# An antibody Fv against a YruB-family glutaredoxin-like protein

The binder covers a surface of this YruB-family glutaredoxin-like protein that runs from a helix bearing an exposed phenylalanine, past a methionine-containing loop and the cysteine motif, to the edge of a β-sheet.

Target sequence: MTESSVQNQASEISTVKVYSTPVCPYCQMAKDFLKKNNIAYQEIDVSKNEQSFQEMVQRSGQMGVPVLDVKGTIVVGFNRRAIAQLLDIQLDL

Starting Fv: VH: EVQLVESGGGLVQPGGSLRLSCAASGYTFSDYAIHWVRQAPGKGLEWIGGINPRFNITIFSPKFKGRFTISADTSKNTAYLQMNSLRAEDTAVYYCARPLFGSPFDYWGQGTLVTVSS VL: DIQMTQSPSSLSASVGDRVTITCRASSSDIVFPVHWYQQKPGKAPKLLIYSDSYLQSGVPSRFSGSRSGTDFTLTISSLQPEDFATYYCQQSYRLSTFGQGTKVEIK

The two are predicted to dock like this:
Amino acid sequence: MTESSVQNQASEISTVKVYSTPVCPYCQMAKDFLKKNNIAYQEIDVSKNEQSFQEMVQRSGQMGVPVLDVKGTIVVGFNRRAIAQLLDIQLDL
Amino acid sequence: EVQLVESGGGLVQPGGSLRLSCAASGYTFSDYAIHWVRQAPGKGLEWIGGINPRFNITIFSPKFKGRFTISADTSKNTAYLQMNSLRAEDTAVYYCARPLFGSPFDYWGQGTLVTVSS
Amino acid sequence: DIQMTQSPSSLSASVGDRVTITCRASSSDIVFPVHWYQQKPGKAPKLLIYSDSYLQSGVPSRFSGSRSGTDFTLTISSLQPEDFATYYCQQSYRLSTFGQGTKVEIK
Repeated sequence: MTESSVQNQASEISTVKVYSTPVCPYCQMAKDFLKKNNIAYQEIDVSKNEQSFQEMVQRSGQMGVPVLDVKGTIVVGFNRRAIAQLLDIQLDL
Repeated sequence: EVQLVESGGGLVQPGGSLRLSCAASGYTFSDYAIHWVRQAPGKGLEWIGGINPRFNITIFSPKFKGRFTISADTSKNTAYLQMNSLRAEDTAVYYCARPLFGSPFDYWGQGTLVTVSS
Repeated sequence: DIQMTQSPSSLSASVGDRVTITCRASSSDIVFPVHWYQQKPGKAPKLLIYSDSYLQSGVPSRFSGSRSGTDFTLTISSLQPEDFATYYCQQSYRLSTFGQGTKVEIK
């Protein structure tokens, strides 16, 4: 699989990125919320790759996870209401 | 049990330097950032900066960049705050804190007092 | 930099009163969480509310948090004597900043 082929698949999958680590419960909650609402996302494990961690820090100005890129808007932490508003998801109250 | 213990505070003259330590235990040190926050007597909380010890990447408040540096030694589970060119207004209790994954600080040390006085 | 302006700077209230503390962020076009801390004299801060409205484990249910746009609110529904403390809001989206604090005094 070429890098070009991988990039095309990533761009077709989602307008949402989730920066996460394996040990992060709130990252799992964020991913579960997106899955329940049929939102495709790219998961980026920042514990494995310094470049990905640096990207997250540059984009969010902080070092914690999760960080979501929702259609170009950075959401720090799992803010269910904010994510739903940005994605036009109706929340059950 | 997660614990953070600051040490290295004390009396220092203006223009001097001091290194604070934050010894961490009860968790995998490289999995979490360590931040430094200070509080001048009778004043509010002021964020200084933080470090990711896995990648040795730091972020700083612009106020402290250049005078203060942050480092970590993963073999000792310890983060450090090096303070240079100290001024009277740097007198404060210095805390280290560990962020909960989404960035709130859920664990804090007890603080160590730095007094900058002639 | 995102500035967090906290109000009031101090207040006095009686046991049982509803207390409201507000933080206002300087930016409206970025989505970020706000966290709330309680600090008693001589002690380190203690996390109360994270991500605007989630209660930290062990924190009494009389504490709640909410947001409306760039206004963030901490509410104590029925003030107790142990709630005498200073309260801080925090954003950590970009170059973490704390509000100036609100000292709550029991009348």

All structures are computed, and every statement about binding rests on prediction rather than measurement. Numbering runs sequentially along each chain, without an antibody scheme. Each candidate is built on the parent, the best design so far, and its swaps carry forward only if it comes out ahead.

## The helix face and the cysteine motif

Heavy-chain F55→L + S103→A is predicted to be damaging. In CDR-H2, F55 lies against target N49, E50 and F53, whereas leucine reaches only F53. Position 103, in CDR-H3, makes little contact either way. Elsewhere, light-chain Y50 lets go of target Y26, and light-chain S53 gains a hydrogen bond to target R81. Losing the broad ring is a plausible cause, though not an isolated one.

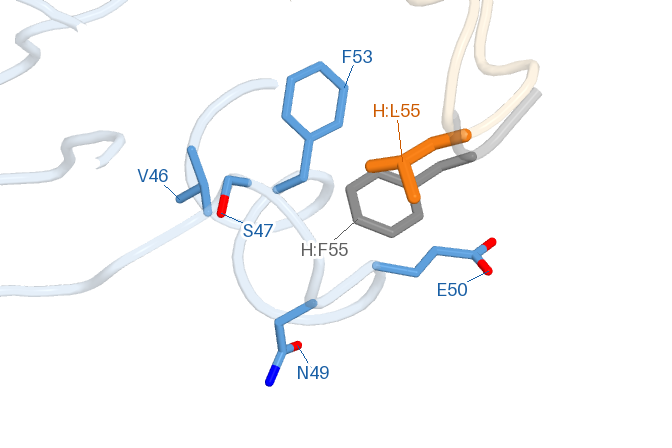
Heavy-chain F55→L, with the old side chain gray, the new one orange, and target residues including N49, E50 and F53 blue. Here and below, any dashes link polar atoms that lie close in one sampled model; some don't hold up in repeat predictions, and the text doesn't count them.

Heavy-chain L100→I + light-chain L95→F comes out level with the parent. Either aliphatic isomer in CDR-H3 rests on target Y26. In CDR-L3, the backbone hydrogen bond from position 95 to target G61 fades to a glancing contact, without evident net cost.

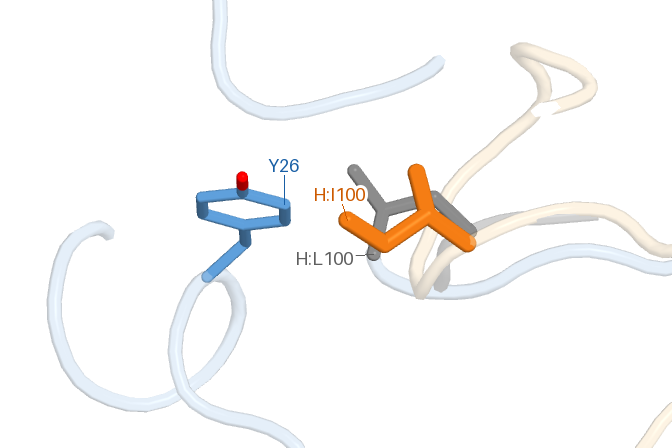
Heavy-chain L100→I beside target Y26.

At the CDR-H3 tip, heavy-chain F101→Y + G102→Q is predicted to be tolerated. Tyrosine still covers target C24, P25 and Y26 but leaves V65. Glutamine keeps glycine's backbone hydrogen bond with target V65, packs against Y26 and G77, and bonds to the F78 backbone. There is evidently room for a side chain here.

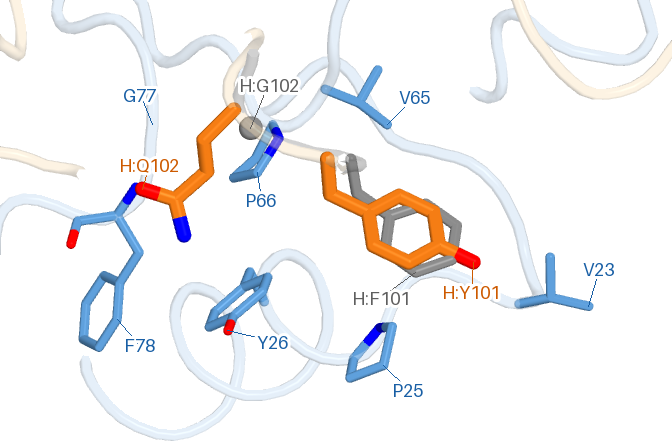
Heavy-chain F101→Y + G102→Q among target P25, Y26, V65, G77 and F78.

Heavy-chain N52→D + I57→F + I59→Y, all in CDR-H2, falls behind in the prediction. Aspartate stays on target F53, phenylalanine trades target E50 for V57, and tyrosine adds target V57 and G61 to the existing M63 contact. Packing alone does not explain the loss. A charge against F53, near the acidic target E50, may be unfavorable, but the swaps cannot be separated.

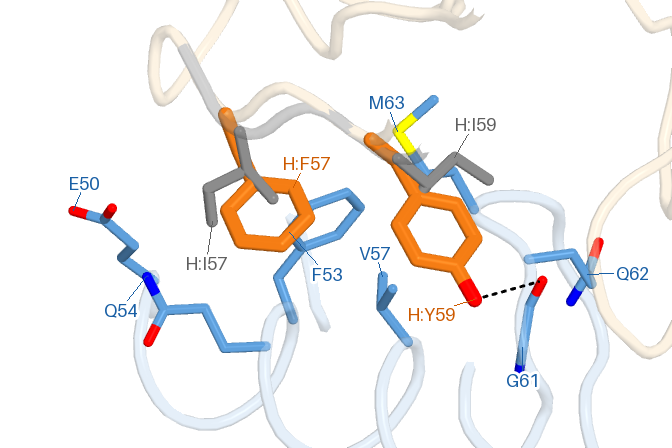
Heavy-chain I57→F + I59→Y along target F53, Q54, V57 and M63.

Heavy-chain D31→N + I51→L + F55→L comes out far behind. In the parent, D31 of CDR-H1 only grazes target V23, and I51 of CDR-H2 only grazes target M63. The candidate has no reliable placement, so its contacts cannot be read. Of the residues replaced, F55 has the most packing to lose.

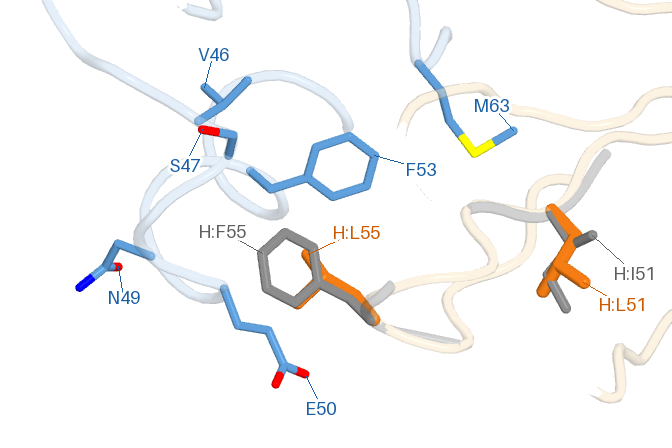
Heavy-chain F55→L + I51→L laid onto the parent's pose, near target N49, E50, F53 and M63.

With heavy-chain F101→W + light-chain I30→E, the prediction is essentially unchanged. The indole keeps target C24, P25 and Y26 and exchanges V65 for V23, so this patch seems able to accommodate a larger ring. In CDR-L1, glutamate gives up isoleucine's marginal contact with target I74.

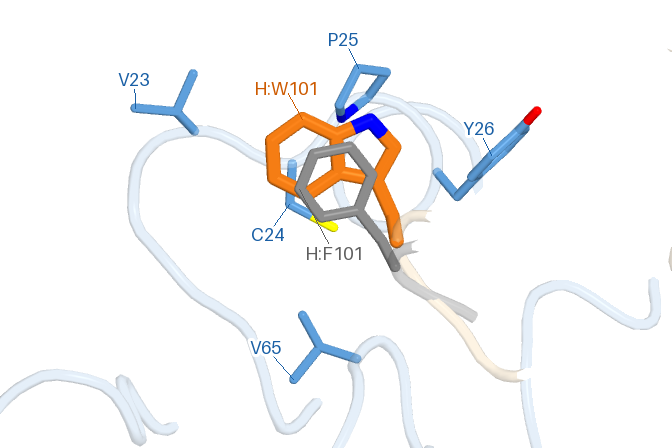
Heavy-chain F101→W over target V23, C24, P25, Y26 and V65.

Heavy-chain N52→A + F55→M is predicted to be severely damaging. Both parent residues lean on target F53, and without them the model finds no convincing binding arrangement. I suspect that flexible methionine substitutes poorly for a flat ring, although shortening N52 could also contribute.

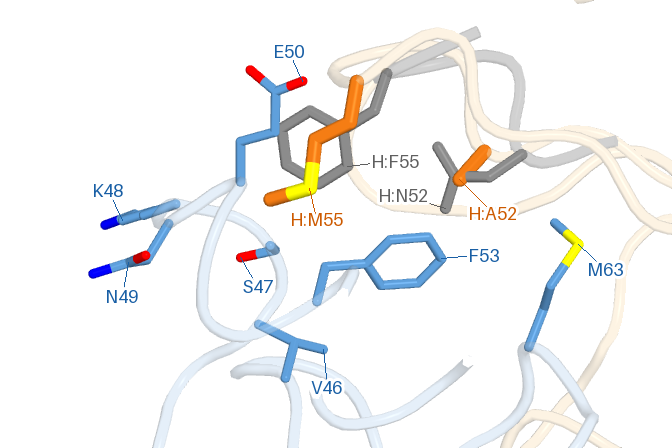
Heavy-chain F55→M + N52→A with target N49, E50, F53 and M63.

Heavy-chain F101→S + light-chain Y50→N is tolerated in the prediction. Serine retains packing only on target C24 but makes a backbone hydrogen bond with V65. Asparagine, at a framework position, both touches and hydrogen-bonds to target Y26, as tyrosine does. Neither aromatic ring appears essential in this setting.

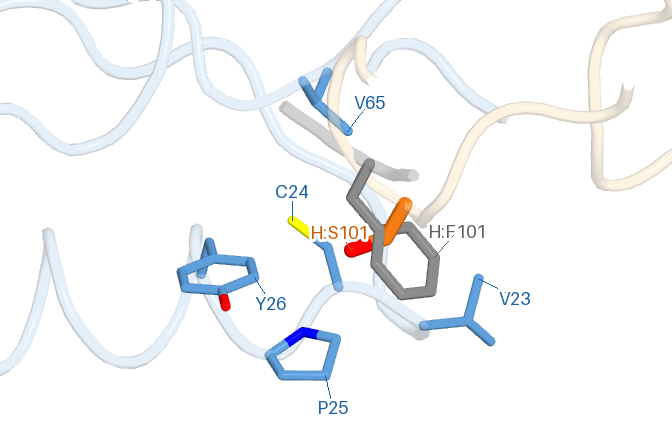
Heavy-chain F101→S facing target C24, P25, Y26 and V65.

## The methionine loop and its flanks

Heavy-chain S103→W + light-chain P33→R comes out about even. Tryptophan packs against target Q62, which serine merely brushes, while arginine in CDR-L1 leaves target V76 to hydrogen-bond with N79. Light-chain I30 picks up target A82 and Q85, but the losses include the backbone bond between heavy-chain G102 and target V65. The changes may simply cancel.

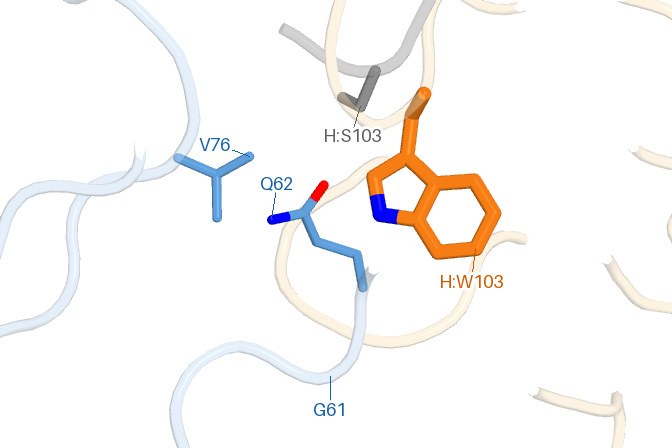
Heavy-chain S103→W near target G61, Q62 and V76.

The prediction puts heavy-chain I51→V + F55→L behind the parent. Position 51 remains at the fringe of target M63, and leucine holds target E50 and F53 but loses N49. F55→L has now lost ground with different partners, which points to the missing ring as the common cause.

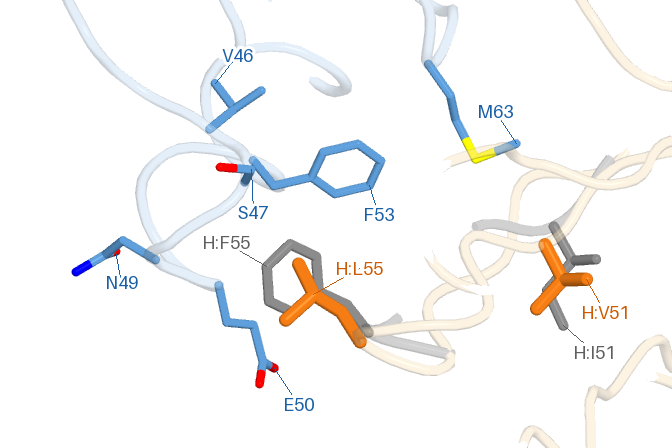
Heavy-chain F55→L + I51→V with target N49, E50, F53 and M63.

Heavy-chain I57→F + P99→L is predicted to be advantageous and becomes the parent. Phenylalanine keeps target F53 and Q54 while trading charged E50 for nonpolar V57. In CDR-H3, leucine reaches target M63, where proline has no stable contact. Heavy-chain H35 also closes on M63, and heavy-chain F55 gains target S47. Better burial of the methionine is an attractive explanation, though neither swap is tested alone and I57→F also appears in an earlier losing candidate.

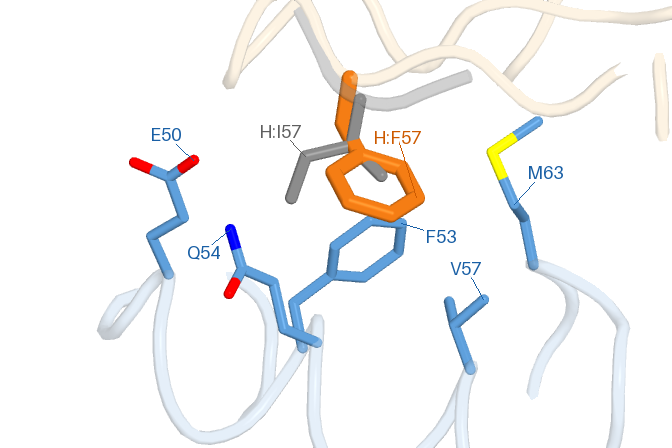
Heavy-chain I57→F against target E50, F53, Q54, V57 and M63.

## The strand edge and neighboring loops

Heavy-chain N52→M + F101→Y + light-chain P33→Q is predicted to be neutral against this new parent. Methionine maintains the contact with target F53, and tyrosine hydrogen-bonds to the target V23 backbone. Glutamine replaces proline's packing on target V76 with a bond to its backbone. Meanwhile, light-chain V31 loses the backbone bonds it makes with target I74 and V76 in the parent, perhaps offsetting the gains.

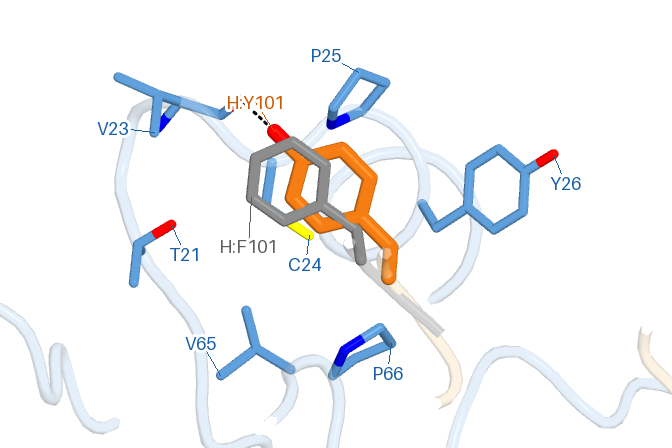
Heavy-chain F101→Y beside target V23, C24, P25, Y26 and V65.

Heavy-chain R54→M + light-chain P33→G comes out behind. The CDR-H2 arginine rests on target S47 and the proline on target V76, and neither replacement holds a lasting contact. Light-chain V31 also loses its bond to target I74, and heavy-chain S103 its bond to target Q62. Both flanks loosen, so either swap could be responsible.

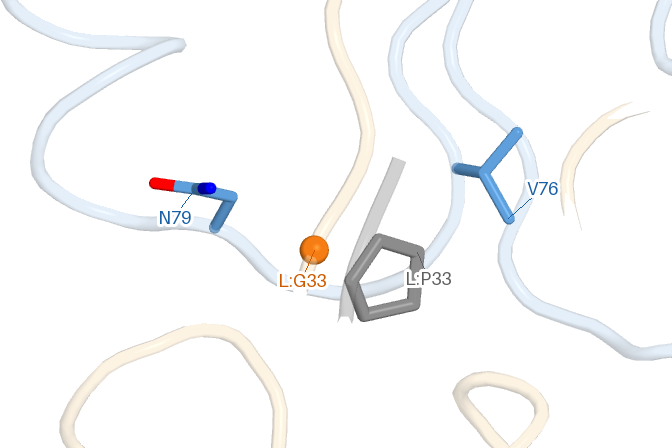
Light-chain P33→G near target V76 and N79.

Light-chain P33→Y + D52→T is strongly damaging in the prediction. Tyrosine keeps contact with target V76 and bonds to its backbone, while position 52 in CDR-L2 still only skims target N79. However, the Fv shifts, separating light-chain V31 from target V75, breaking its bond with I74, and drawing heavy-chain H35 off target M63. The bulky ring may fit only by displacing the rest.

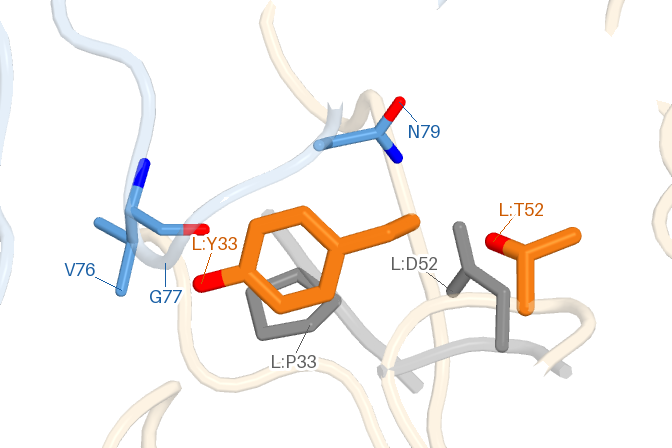
Light-chain P33→Y + D52→T alongside target V76, G77 and N79.

Light-chain I30→T + P33→E ends up behind the parent. Packing on target I74 and V76 gives way to faint contacts, and the bonds from light-chain V31 to target I74 and heavy-chain S103 to target Q62 disappear again. These polar replacements probably suit the hydrophobic strand poorly, although polarity alone is no explanation, given the tolerated arginine and glutamine at position 33.

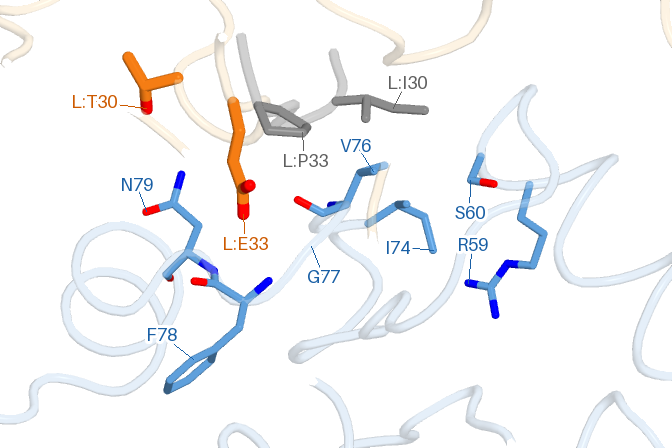
Light-chain P33→E + I30→T around target I74, V76, G77, F78 and N79.

Heavy-chain L100→G + light-chain D29→L + F32→L comes out far ahead in the prediction, and all three swaps carry forward. Direct contacts do not explain it: only F32, in CDR-L1, even brushes the target, at V76, and none of the replacements engages it steadily. Elsewhere, heavy-chain A33 and S103 gain packing on target M63 and Q62, and light-chain I30 on target Q85, while light-chain V31 loses its backbone bonds. Altered loop conformations are a possible cause.

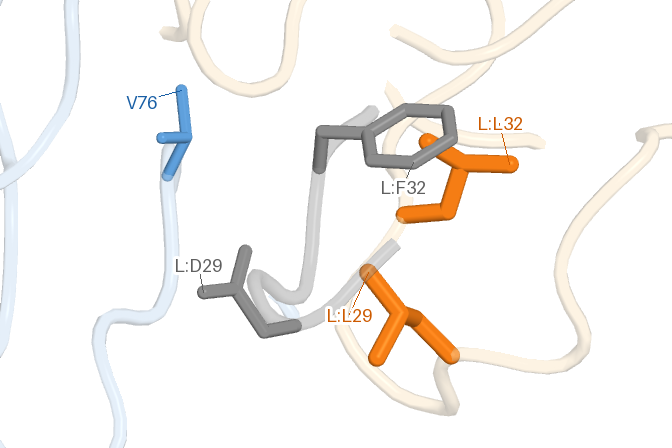
Light-chain F32→L + D29→L with target V76.

## The surface under the heavy-chain loops

Heavy-chain H35→S + F55→V + F101→V is predicted to be highly damaging. In the parent, these residues cover target M63, the F53 patch and the cysteine motif, respectively. With all three made smaller, the Fv cannot be placed with confidence. Since serine is tolerated at 101 in an earlier parent, I suspect 55 and perhaps 35, without clearing the β-branched valine at 101.

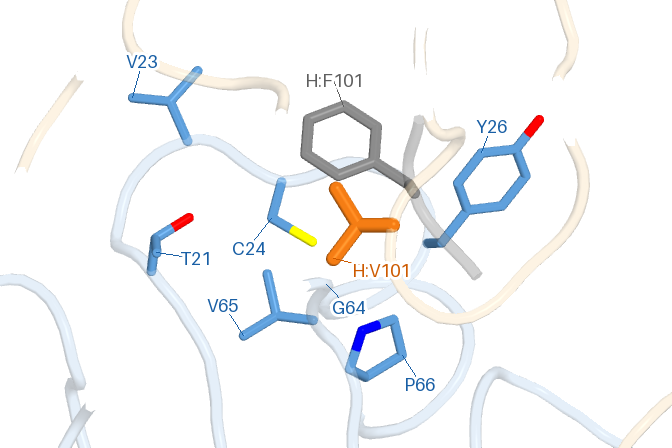
Heavy-chain F101→V with target V23, C24, Y26 and V65.

Heavy-chain G102→M + light-chain L95→G comes out ahead and is kept. Methionine preserves the backbone bond with target V65 and settles among target Y26, P66, G77 and F78, while heavy-chain F101 gives up Y26. Light-chain position 95 has only marginal contact before and after. Filling this largely nonpolar recess seems the likelier benefit, but added flexibility in CDR-L3 may share the credit.

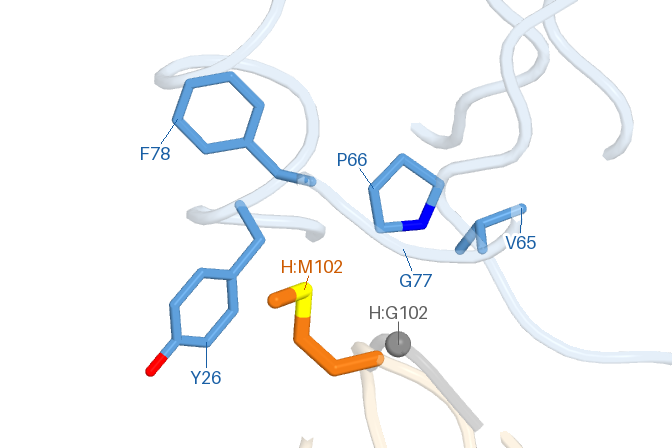
Heavy-chain G102→M among target Y26, V65, P66, G77 and F78.

## The whole interface

This last candidate is the best overall, predicted to be far ahead of the start, with a confidently modelled interface. It carries heavy-chain I57→F + P99→L + L100→G + G102→M and light-chain D29→L + F32→L + L95→G.

Final Fv: VH: EVQLVESGGGLVQPGGSLRLSCAASGYTFSDYAIHWVRQAPGKGLEWIGGINPRFNFTIFSPKFKGRFTISADTSKNTAYLQMNSLRAEDTAVYYCARLGFMSPFDYWGQGTLVTVSS VL: DIQMTQSPSSLSASVGDRVTITCRASSSLIVLPVHWYQQKPGKAPKLLIYSDSYLQSGVPSRFSGSRSGTDFTLTISSLQPEDFATYYCQQSYRGSTFGQGTKVEIK

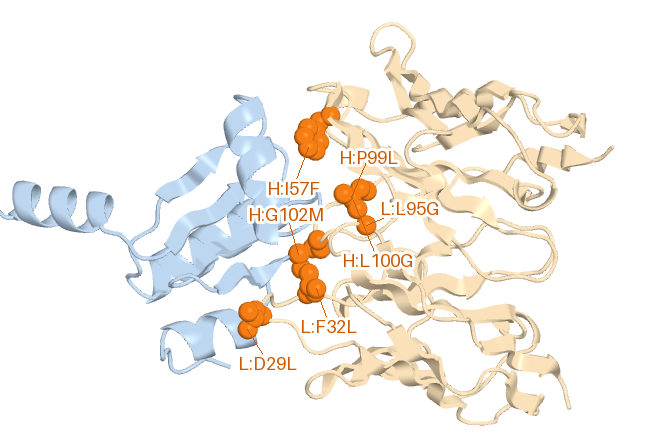
The final complex, with the target pale blue, the binder pale orange and side chains that differ from the start as orange spheres.

The predictions favor nonpolar packing supported by backbone hydrogen bonds. On the heavy chain, that means phenylalanines at 55 and 57 around target F53, H35 with aliphatic I59 and L99 around target M63, and a long, flexible hydrophobic side chain at 102, whose backbone pairs with target V65. Heavy-chain 101 covers the cysteine motif but is permissive, accepting other aromatics and even serine.

On the light chain, the favored design lays I30, V31, L32 and P33 along target I74 to V76, with the V31 backbone bonds restored, while Y50 hydrogen-bonds to target Y26. Heavy-chain G100 and light-chain L29 and L32 are favored as a set, for reasons the contacts leave open.

The clearest thing to avoid is replacing heavy-chain F55 with a nonaromatic residue, since every such candidate falls behind. The predictions also counsel caution with aspartate or alanine at heavy-chain 52, and glycine, tyrosine or glutamate at light-chain 33, though each is seen only alongside other swaps.